# A minibinder against a Nocardia DUF5753 protein

## The starting interface

The starting design was a 63-residue, three-helix minibinder against a DUF5753 domain-containing protein from Nocardia. No binding was measured, and every structure and effect described here came from a computer prediction.

Target sequence: MGMESVARELTSFQQSALSGLLQTADYARTMDRKFFPVETEEQIAKRVELRKRRQGVITRNRQPARLTATVHEAVLRTVIGGPRIMAAQLRHLADLSTMPNIELRVLPFRSGLPVGVATGPFTILSFGSDRNGDSIEPTVVYAEAYTGAMYFEKANDVRRYSEAYELTQRAALDVRPSRDLLREVAREHQRER

Starting design: SDLDIILKYLEKVDKILEDDDDDDDDSKKKRRPASIFELLVADAQPPGYKFLAEMAEENMKKQ

Computed backbone of the complex, before any changes:
């Protein structure tokens, strides 16, 4: 399967930090400085610019990808770059969640582990369903760990991650309550001294 | 660098998909669906960049 193939949908779960698609520049810069401590500020700026520019795949007017995302409540409460950066980040998520091609839900702490284990973060890329009523191949899964990433193309692996996402989303807040919580936690960060 | 390799492959993907039929009129420019690689680069966090650079190199060698 070539990387030049198109996909129209992303489905993602984030546990501790946001995927690049959802990050403000300040949030991204904070992470990149920590992860690439020997790089110059110019090199860090290039990484941030790439990330921000590529977010156009979901924000552009014509043929944006569809994003269905669930973020764990821990993401909202893990302070990246200090309270002001974190508040702006959460407001950015709330704003993105109003776009017609974006669904965003929060998995609250009280839901526990819907899969029974911590899955780690993952993203499912798909082309959608074809006229035959079955899934359009290819569907792939991308999953990052601390030391790299995994990429799954086999149907059995894809099915396991799809089932994990369904369980996670079922336990999450719906879109509107999730947006409300994003804005509430942003205000909490803003008030913190 | 990993970033240079990623950028090089992004350009190659654009050319491959542009050859299928891309409009050069900017005011009526049609935007094709994003490729898998473009979506992965957009989605990735720092640990993924080395992996994506390796995949980019591997795919550029096939062509």
């Amino acid at each position: 399967m070539g990387m030049e193939s198109v996909a129209r949908e992303l489905t993602s779960f984030q546990q501790s930090a946001l995927s690049g698609l959802l990050q403000t520049a300040d949030y991204a810069r904070t992470m990149d400085r920590k992860f690439f401590p020997v790089e110059t500020e110019e090199q860090i700026a290039k990484r941030v610019e790439l990330r921000k520019r590529r977010q156009g795949v979901i924000t552009r007017n014509r043929q944006p990808a569809r994003l269905t995302a669930t973020v764990h409540e821990a993401v909202l409460r893990t302070v990246i770059g200090g309270p002001r950066i974190m508040a702006a980040q959460l407001r950015h998520l709330a704003d993105l969640s109003t776009m017609p091609n974006i669904e965003l839900r929060v998995l609250p702490f009280r839901s526990g582990l819907p899969v029974g284990v911590a899955t780690g973060p993952f993203t499912i890329l798909s082309f959608g369903s074809d006229r035959n009523g079955d899934s359009i191949e290819p569907t792939v899964v991308y999953a990052e760990a601390y030391t790299g990433a995994m990429y799954f193309e086999k149907a059995n692996d894809v099915r396991r991650y799809s089932e994990a996402y369904e369980l996670t989303q079922r336990a999450a807040l719906d879109v509107r309550p999730s947006r409300d919580l994003l804005r509430e936690v942003a205000r909490e960060h803003q008030r913190e001294r | 660098s990993d970033l240079d390799i990623i950028l090089k492959y992004l350009e190659k993907v654009d050319k491959i998909l542009e050859d299928d039929d891309d409009d050069d009129d900017d005011s009526k420019k049609k935007r094709r669906p994003a490729s898998i690689f473009e979506l992965l680069v957009a989605d990735a966090q720092p640990p993924g960049y080395k992996f994506l650079a390796e995949m980019a190199e591997e795919n550029m060698k096939k062509q």

Helix 2 lay at the centre of the interface, with its Leu39 and Leu40 against the target's Leu125 and its Asp43 hydrogen-bonded to the target's Ser19 and Thr123. Helix 1 rested on the target's Leu50 and nearby basic residues, while helix 3 met an aromatic surface. Each mutant was compared with the working design, meaning the best one so far.

## Anchors across the three helices

Changing tyrosine 9 to asparagine, proline 46 to tyrosine and proline 47 to leucine greatly hurt predicted binding. Tyr9 had hydrogen-bonded to the target's Glu4, and the prolines had rested on its Phe35, Phe36 and Tyr146. The mutant could not be placed reliably, perhaps because it lacked those rigid, compact rings.

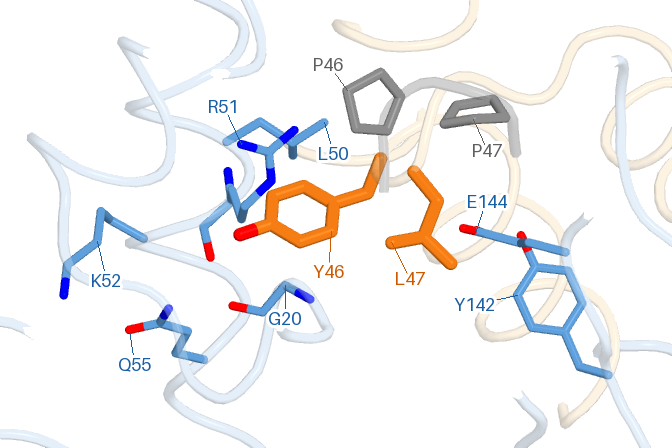
Proline 46 to tyrosine and proline 47 to leucine, overlaid on the earlier pose near the target's Arg51, Tyr142 and Glu144, with old side chains gray, new ones orange and target residues blue. Each close-up shows one of several predicted models, with close polar atoms joined by dashes; a bond that most other predictions lack is treated as absent in the text.

With leucine 10 to glutamate, alanine 34 to phenylalanine and alanine 44 to isoleucine, modelled binding became much looser. No trustworthy pose emerged. Ala34 had sat against the target's Val57, its backbone bonded to the target's Ala7, so a large ring may have crowded that close approach.

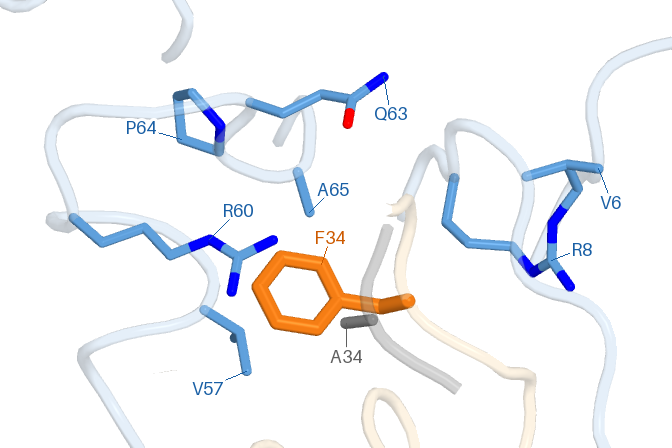
Alanine 34 to phenylalanine near the target's Arg8, Val57 and Arg60.

The mutant carrying isoleucine 16 to threonine, alanine 34 to lysine and leucine 52 to glutamine was predicted to be by far the weaker binder. Its placement was uncertain. Ile16 and Leu52 had only touched the target's Glu4 and Tyr142, respectively, which made the longer side chain at 34 a plausible but unproven cause.

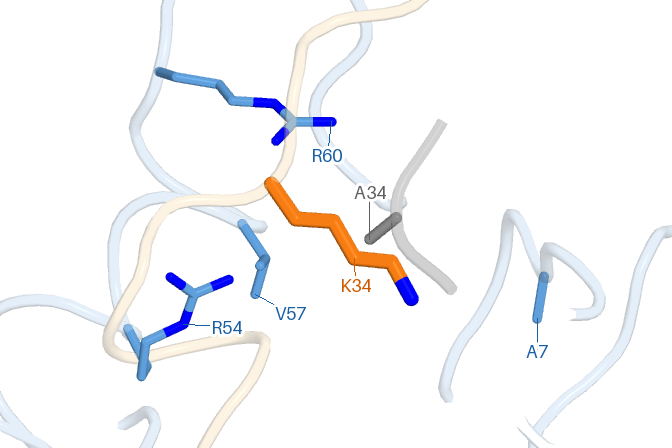
Alanine 34 to lysine, overlaid on the earlier pose near the target's Ala7, Val57 and Arg60.

Against the working design, leucine 10 to arginine, serine 35 to glutamate and isoleucine 36 to asparagine gave far weaker computed binding. The geometry was unresolved. The edits put like charges where Leu10 had met the target's Arg54 and Ser35 its Glu4, and removed Ile36's nonpolar contact with its Met3. Any of these could have contributed.

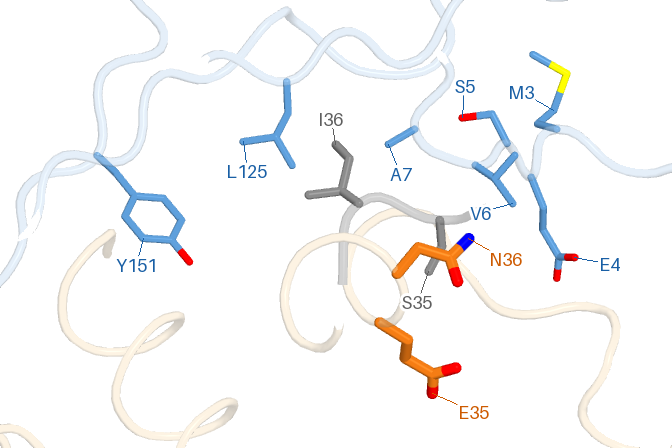
Serine 35 to glutamate and isoleucine 36 to asparagine near the target's Met3, Glu4 and Ser5.

Changing aspartate 2 to glutamate, lysine 28 to tyrosine and arginine 31 to lysine hurt predicted binding. Glu2 lost the salt bridge to the target's Arg47, and Lys31 kept the target's Arg62 but not Arg60. Position 28 had no stable contact either way. Preserving a charge did not preserve its contacts.

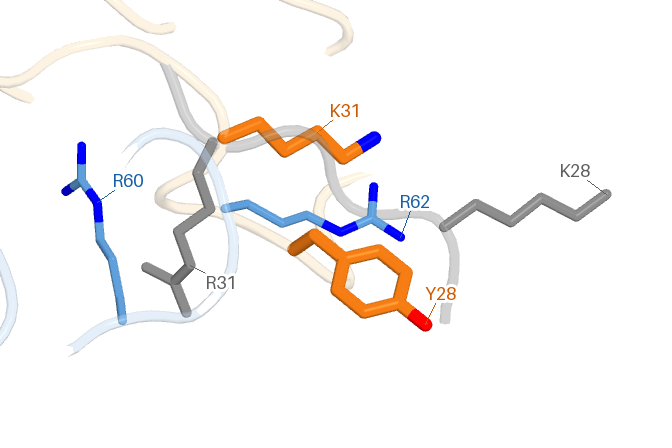
Arginine 31 to lysine and lysine 28 to tyrosine, with the target's Arg60 and Arg62.

Introducing leucine 39 to aspartate, aspartate 43 to tyrosine and leucine 52 to tyrosine loosened modelled binding sharply. No dependable pose remained. Leu39 had nestled among the target's Leu10, Val57 and Leu125, probably a costly place to bury a charge. Tyrosine may also have been too large for Asp43's site beside the target's Thr123.

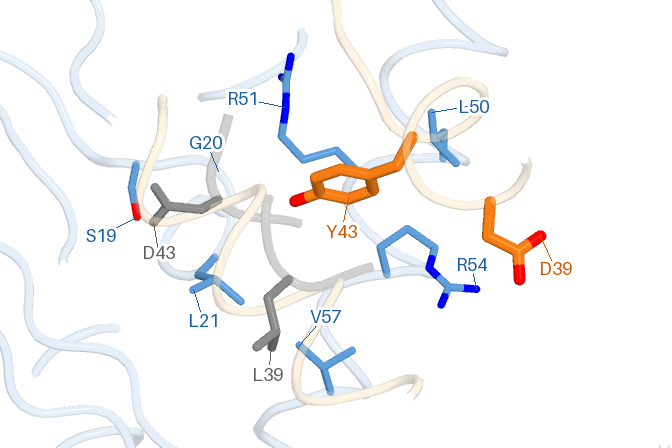
Aspartate 43 to tyrosine and leucine 39 to aspartate, overlaid on the earlier pose near the target's Ser19, Leu21 and Val57.

A mutant with arginine 31 to serine, alanine 34 to threonine and proline 46 to lysine was expected to be a much weaker binder. It found no convincing position. It replaced residues that had met the target's Arg60, Val57 and Phe35. Every enlargement of Ala34 had now accompanied a large loss, though always alongside other edits.

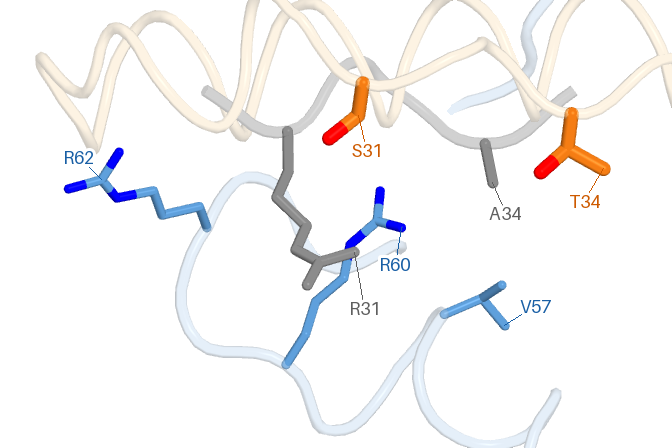
Alanine 34 to threonine and arginine 31 to serine, overlaid on the earlier pose near the target's Val57, Arg60 and Arg62.

## Helix 1 and the flanks of the core

The mutant with tyrosine 9 to phenylalanine, valine 13 to isoleucine and serine 35 to valine roughly matched the working design in predicted binding. The pose shifted: positions 9 and 13 left the target's Glu4, and Val35 met its Arg8 and Phe127. The binder's Leu7 reached the target's Leu50, and Asp14 paired with the target's Arg54. Gains and losses apparently cancelled.

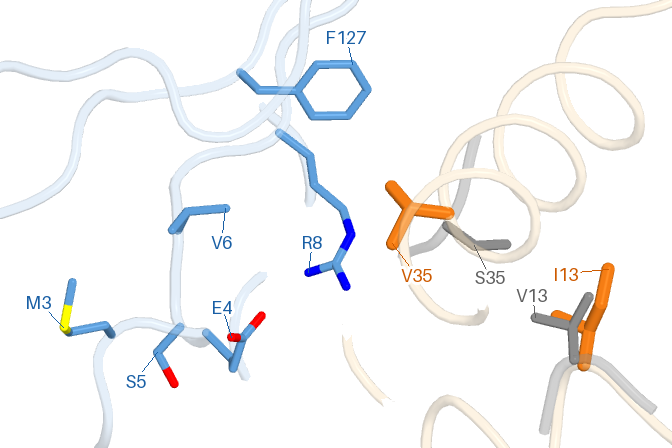
Serine 35 to valine and valine 13 to isoleucine, with the target's Glu4, Arg8 and Phe127.

Changing leucine 3 to phenylalanine, arginine 32 to tyrosine and asparagine 59 to phenylalanine helped predicted binding, and this mutant became the working design. Phe3 kept leucine's contacts with the target's Lys46, Arg47 and Leu50. Position 32 traded a backbone bond to the target's Arg60 for ring contacts with its Phe127, Glu137 and Pro138, while position 59 left its Met3.

The pose shifted here too, bringing the same Leu7 and Asp14 contacts as in the previous mutant. That left Tyr32's new nonpolar contacts as a plausible source of the gain, although no mutant isolated them.

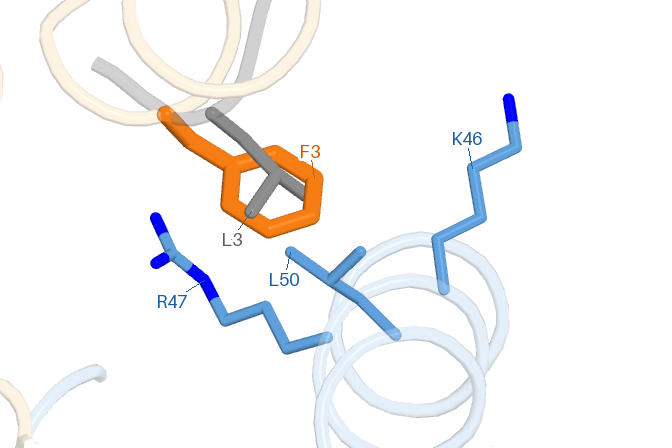
Leucine 3 to phenylalanine against the target's Lys46, Arg47 and Leu50.

## The end of helix 2 and the turn into helix 3

With leucine 7 to methionine, aspartate 26 to glutamate and aspartate 43 to glutamine, modelled binding held about steady. Met7 stayed on the target's Leu50, and position 26 stayed clear of the interface. The longer Gln43 kept the hydrogen bond to the target's Thr123 and reached its Leu10 and Tyr142, but lost Ser19. These edits were not kept.

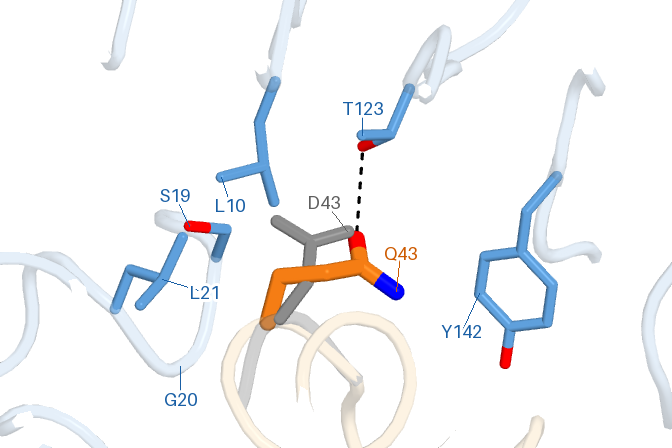
Aspartate 43 to glutamine among the target's Ser19, Leu21, Thr123 and Tyr142.

The mutant bearing leucine 39 to isoleucine, leucine 40 to alanine and aspartate 43 to asparagine was computed to be much the weaker binder. Ile39 lost the target's Val57, and Ala40 no longer reached its Leu125. Asn43 kept aspartate's hydrogen bonds but fitted less closely against the target's Thr123. A poorly filled core probably outweighed the preserved polar contacts.

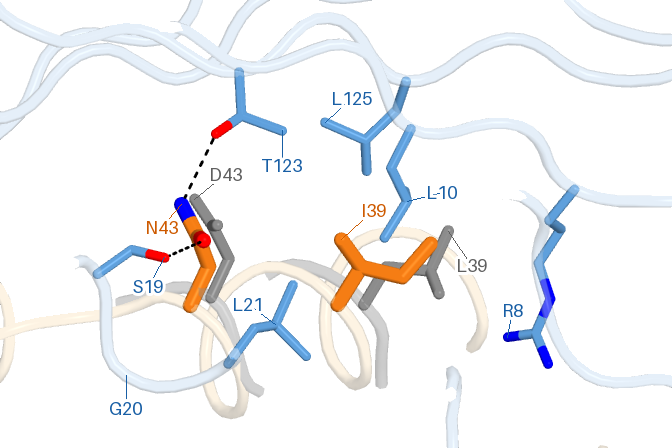
Aspartate 43 to asparagine and leucine 39 to isoleucine near the target's Leu10, Thr123 and Leu125.

Relative to the working design, aspartate 20 to asparagine, leucine 40 to phenylalanine and phenylalanine 51 to lysine weakened predicted binding greatly. Asp20 had been peripheral. Phe40 lost the target's Leu125, as alanine had, suggesting that shape mattered more than bulk. Lys51 only grazed the target's Ala149 and Tyr151, which the ring had covered along with Tyr142.

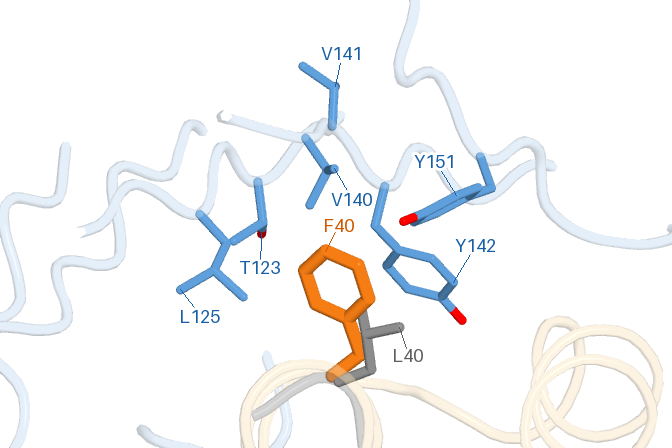
Leucine 40 to phenylalanine near the target's Leu125, Tyr142 and Tyr151.

Changing proline 33 to arginine, aspartate 43 to glutamine and glutamine 45 to glycine improved predicted binding, and all three edits entered the working design. Position 33 had no lasting contact before or after. Gln43 again reached the target's Tyr142. Gly45 gave up side-chain contacts but kept its backbone bond to the target's Glu144, and the binder's Ala44 gained one to the target's Arg51.

Gln43 had brought no gain with different partners, so glycine may have helped by letting the turn settle. An effect of Arg33 could not be excluded.

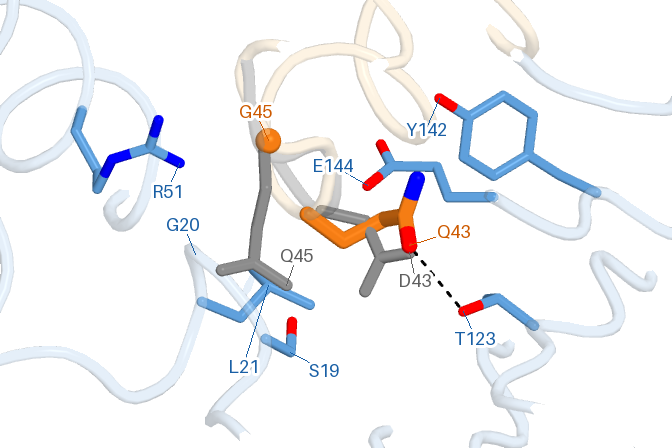
Aspartate 43 to glutamine and glutamine 45 to glycine near the target's Arg51, Thr123, Tyr142 and Glu144.

Introducing serine 35 to tyrosine, glutamine 43 to valine and glycine 48 to methionine made modelled binding far looser. Tyr35 and Met48 touched more of the target, but Tyr35 lost serine's hydrogen bond to the target's Arg8, and Val43 lost its hold on the target's Thr123. The binder's Ala44 and Tyr49 also released the target's Arg51. Added bulk seemed a poor substitute for these bonds.

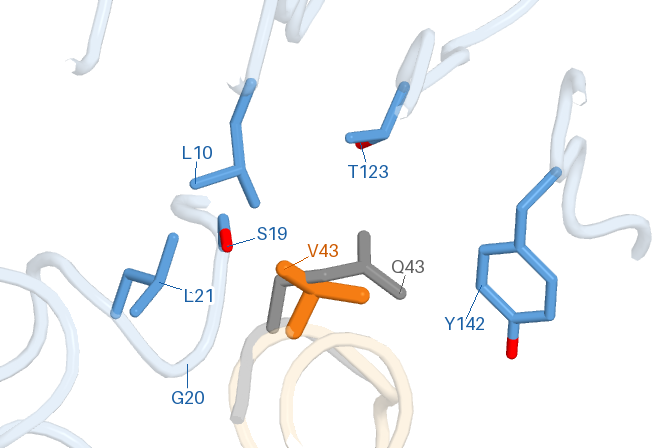
Glutamine 43 to valine near the target's Leu21, Thr123 and Tyr142.

The mutant with phenylalanine 3 to leucine, glutamine 43 to histidine and proline 47 to glycine was predicted to be neither clearly stronger nor weaker, and was not kept. Leu3 retained only the target's Lys46. His43 hydrogen-bonded to the target's Ser19 and Thr123, and Gly47 exchanged ring contacts for a backbone bond to its Gly148. The new bonds may have offset the lost packing.

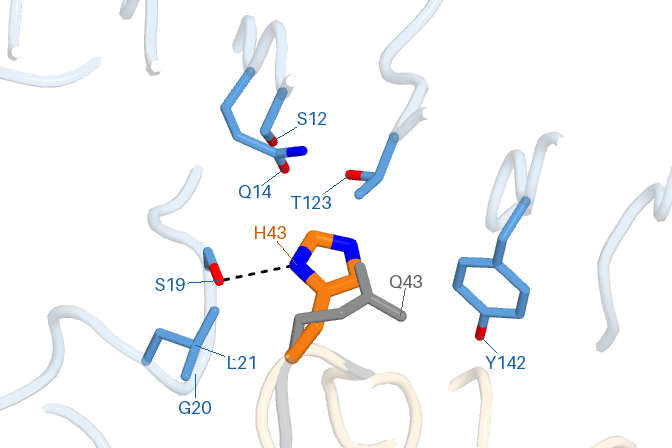
Glutamine 43 to histidine near the target's Ser19, Thr123 and Tyr142.

Compared with the working design, leucine 39 to glutamine, alanine 42 to valine and proline 47 to threonine gave weaker computed binding. Val42 added the target's Gln55, and Thr47 added hydrogen bonds to its Glu144 and Ala145. Gln39, however, lost the target's Arg8, Val57 and Phe127, so a polar residue in that largely nonpolar site was the likeliest cost.

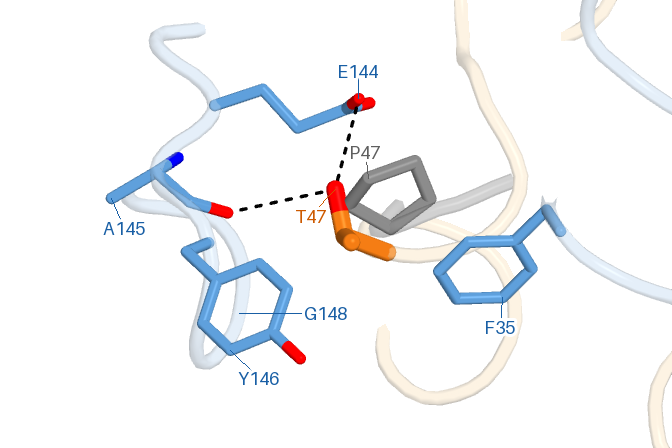
Proline 47 to threonine near the target's Phe35, Glu144 and Tyr146.

## The whole interface

The best design carried Phe3, Tyr32, Arg33, Gln43, Gly45 and Phe59. It had a confidently modelled interface and was predicted to bind far better than the start.

Final design: SDFDIILKYLEKVDKILEDDDDDDDDSKKKRYRASIFELLVAQAGPPGYKFLAEMAEEFMKKQ

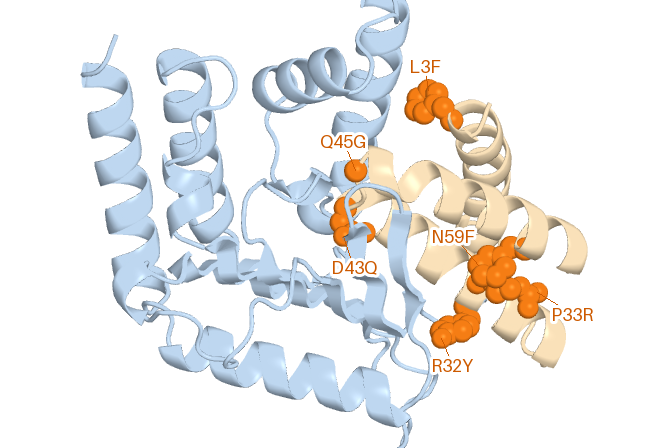
The final complex, with the target pale blue, the binder pale orange and side chains that differ from the start as orange spheres.

## What the target wants

The predictions favored leucines at binder positions 39 and 40 against the target's Leu125, flanked by Tyr32 on the target's Phe127 and Phe51 on its Tyr142 and Tyr151. Position 43 suited a polar side chain that both packed against and hydrogen-bonded to the target's Thr123, as aspartate, glutamine and histidine did. In the best model, the binder's Phe3, Leu7 and Leu10 covered the target's Leu50, and its Asp14 and Glu38 paired with target arginines. A glycine-containing turn led to prolines resting on the target's Phe35.

The predictions disfavored polar or reshaped residues at 39 and 40, lysine at 51, charge at 10 and, in the starting pose, anything tried in place of Ala34. Because edits always came in groups, each of these preferences remained an inference.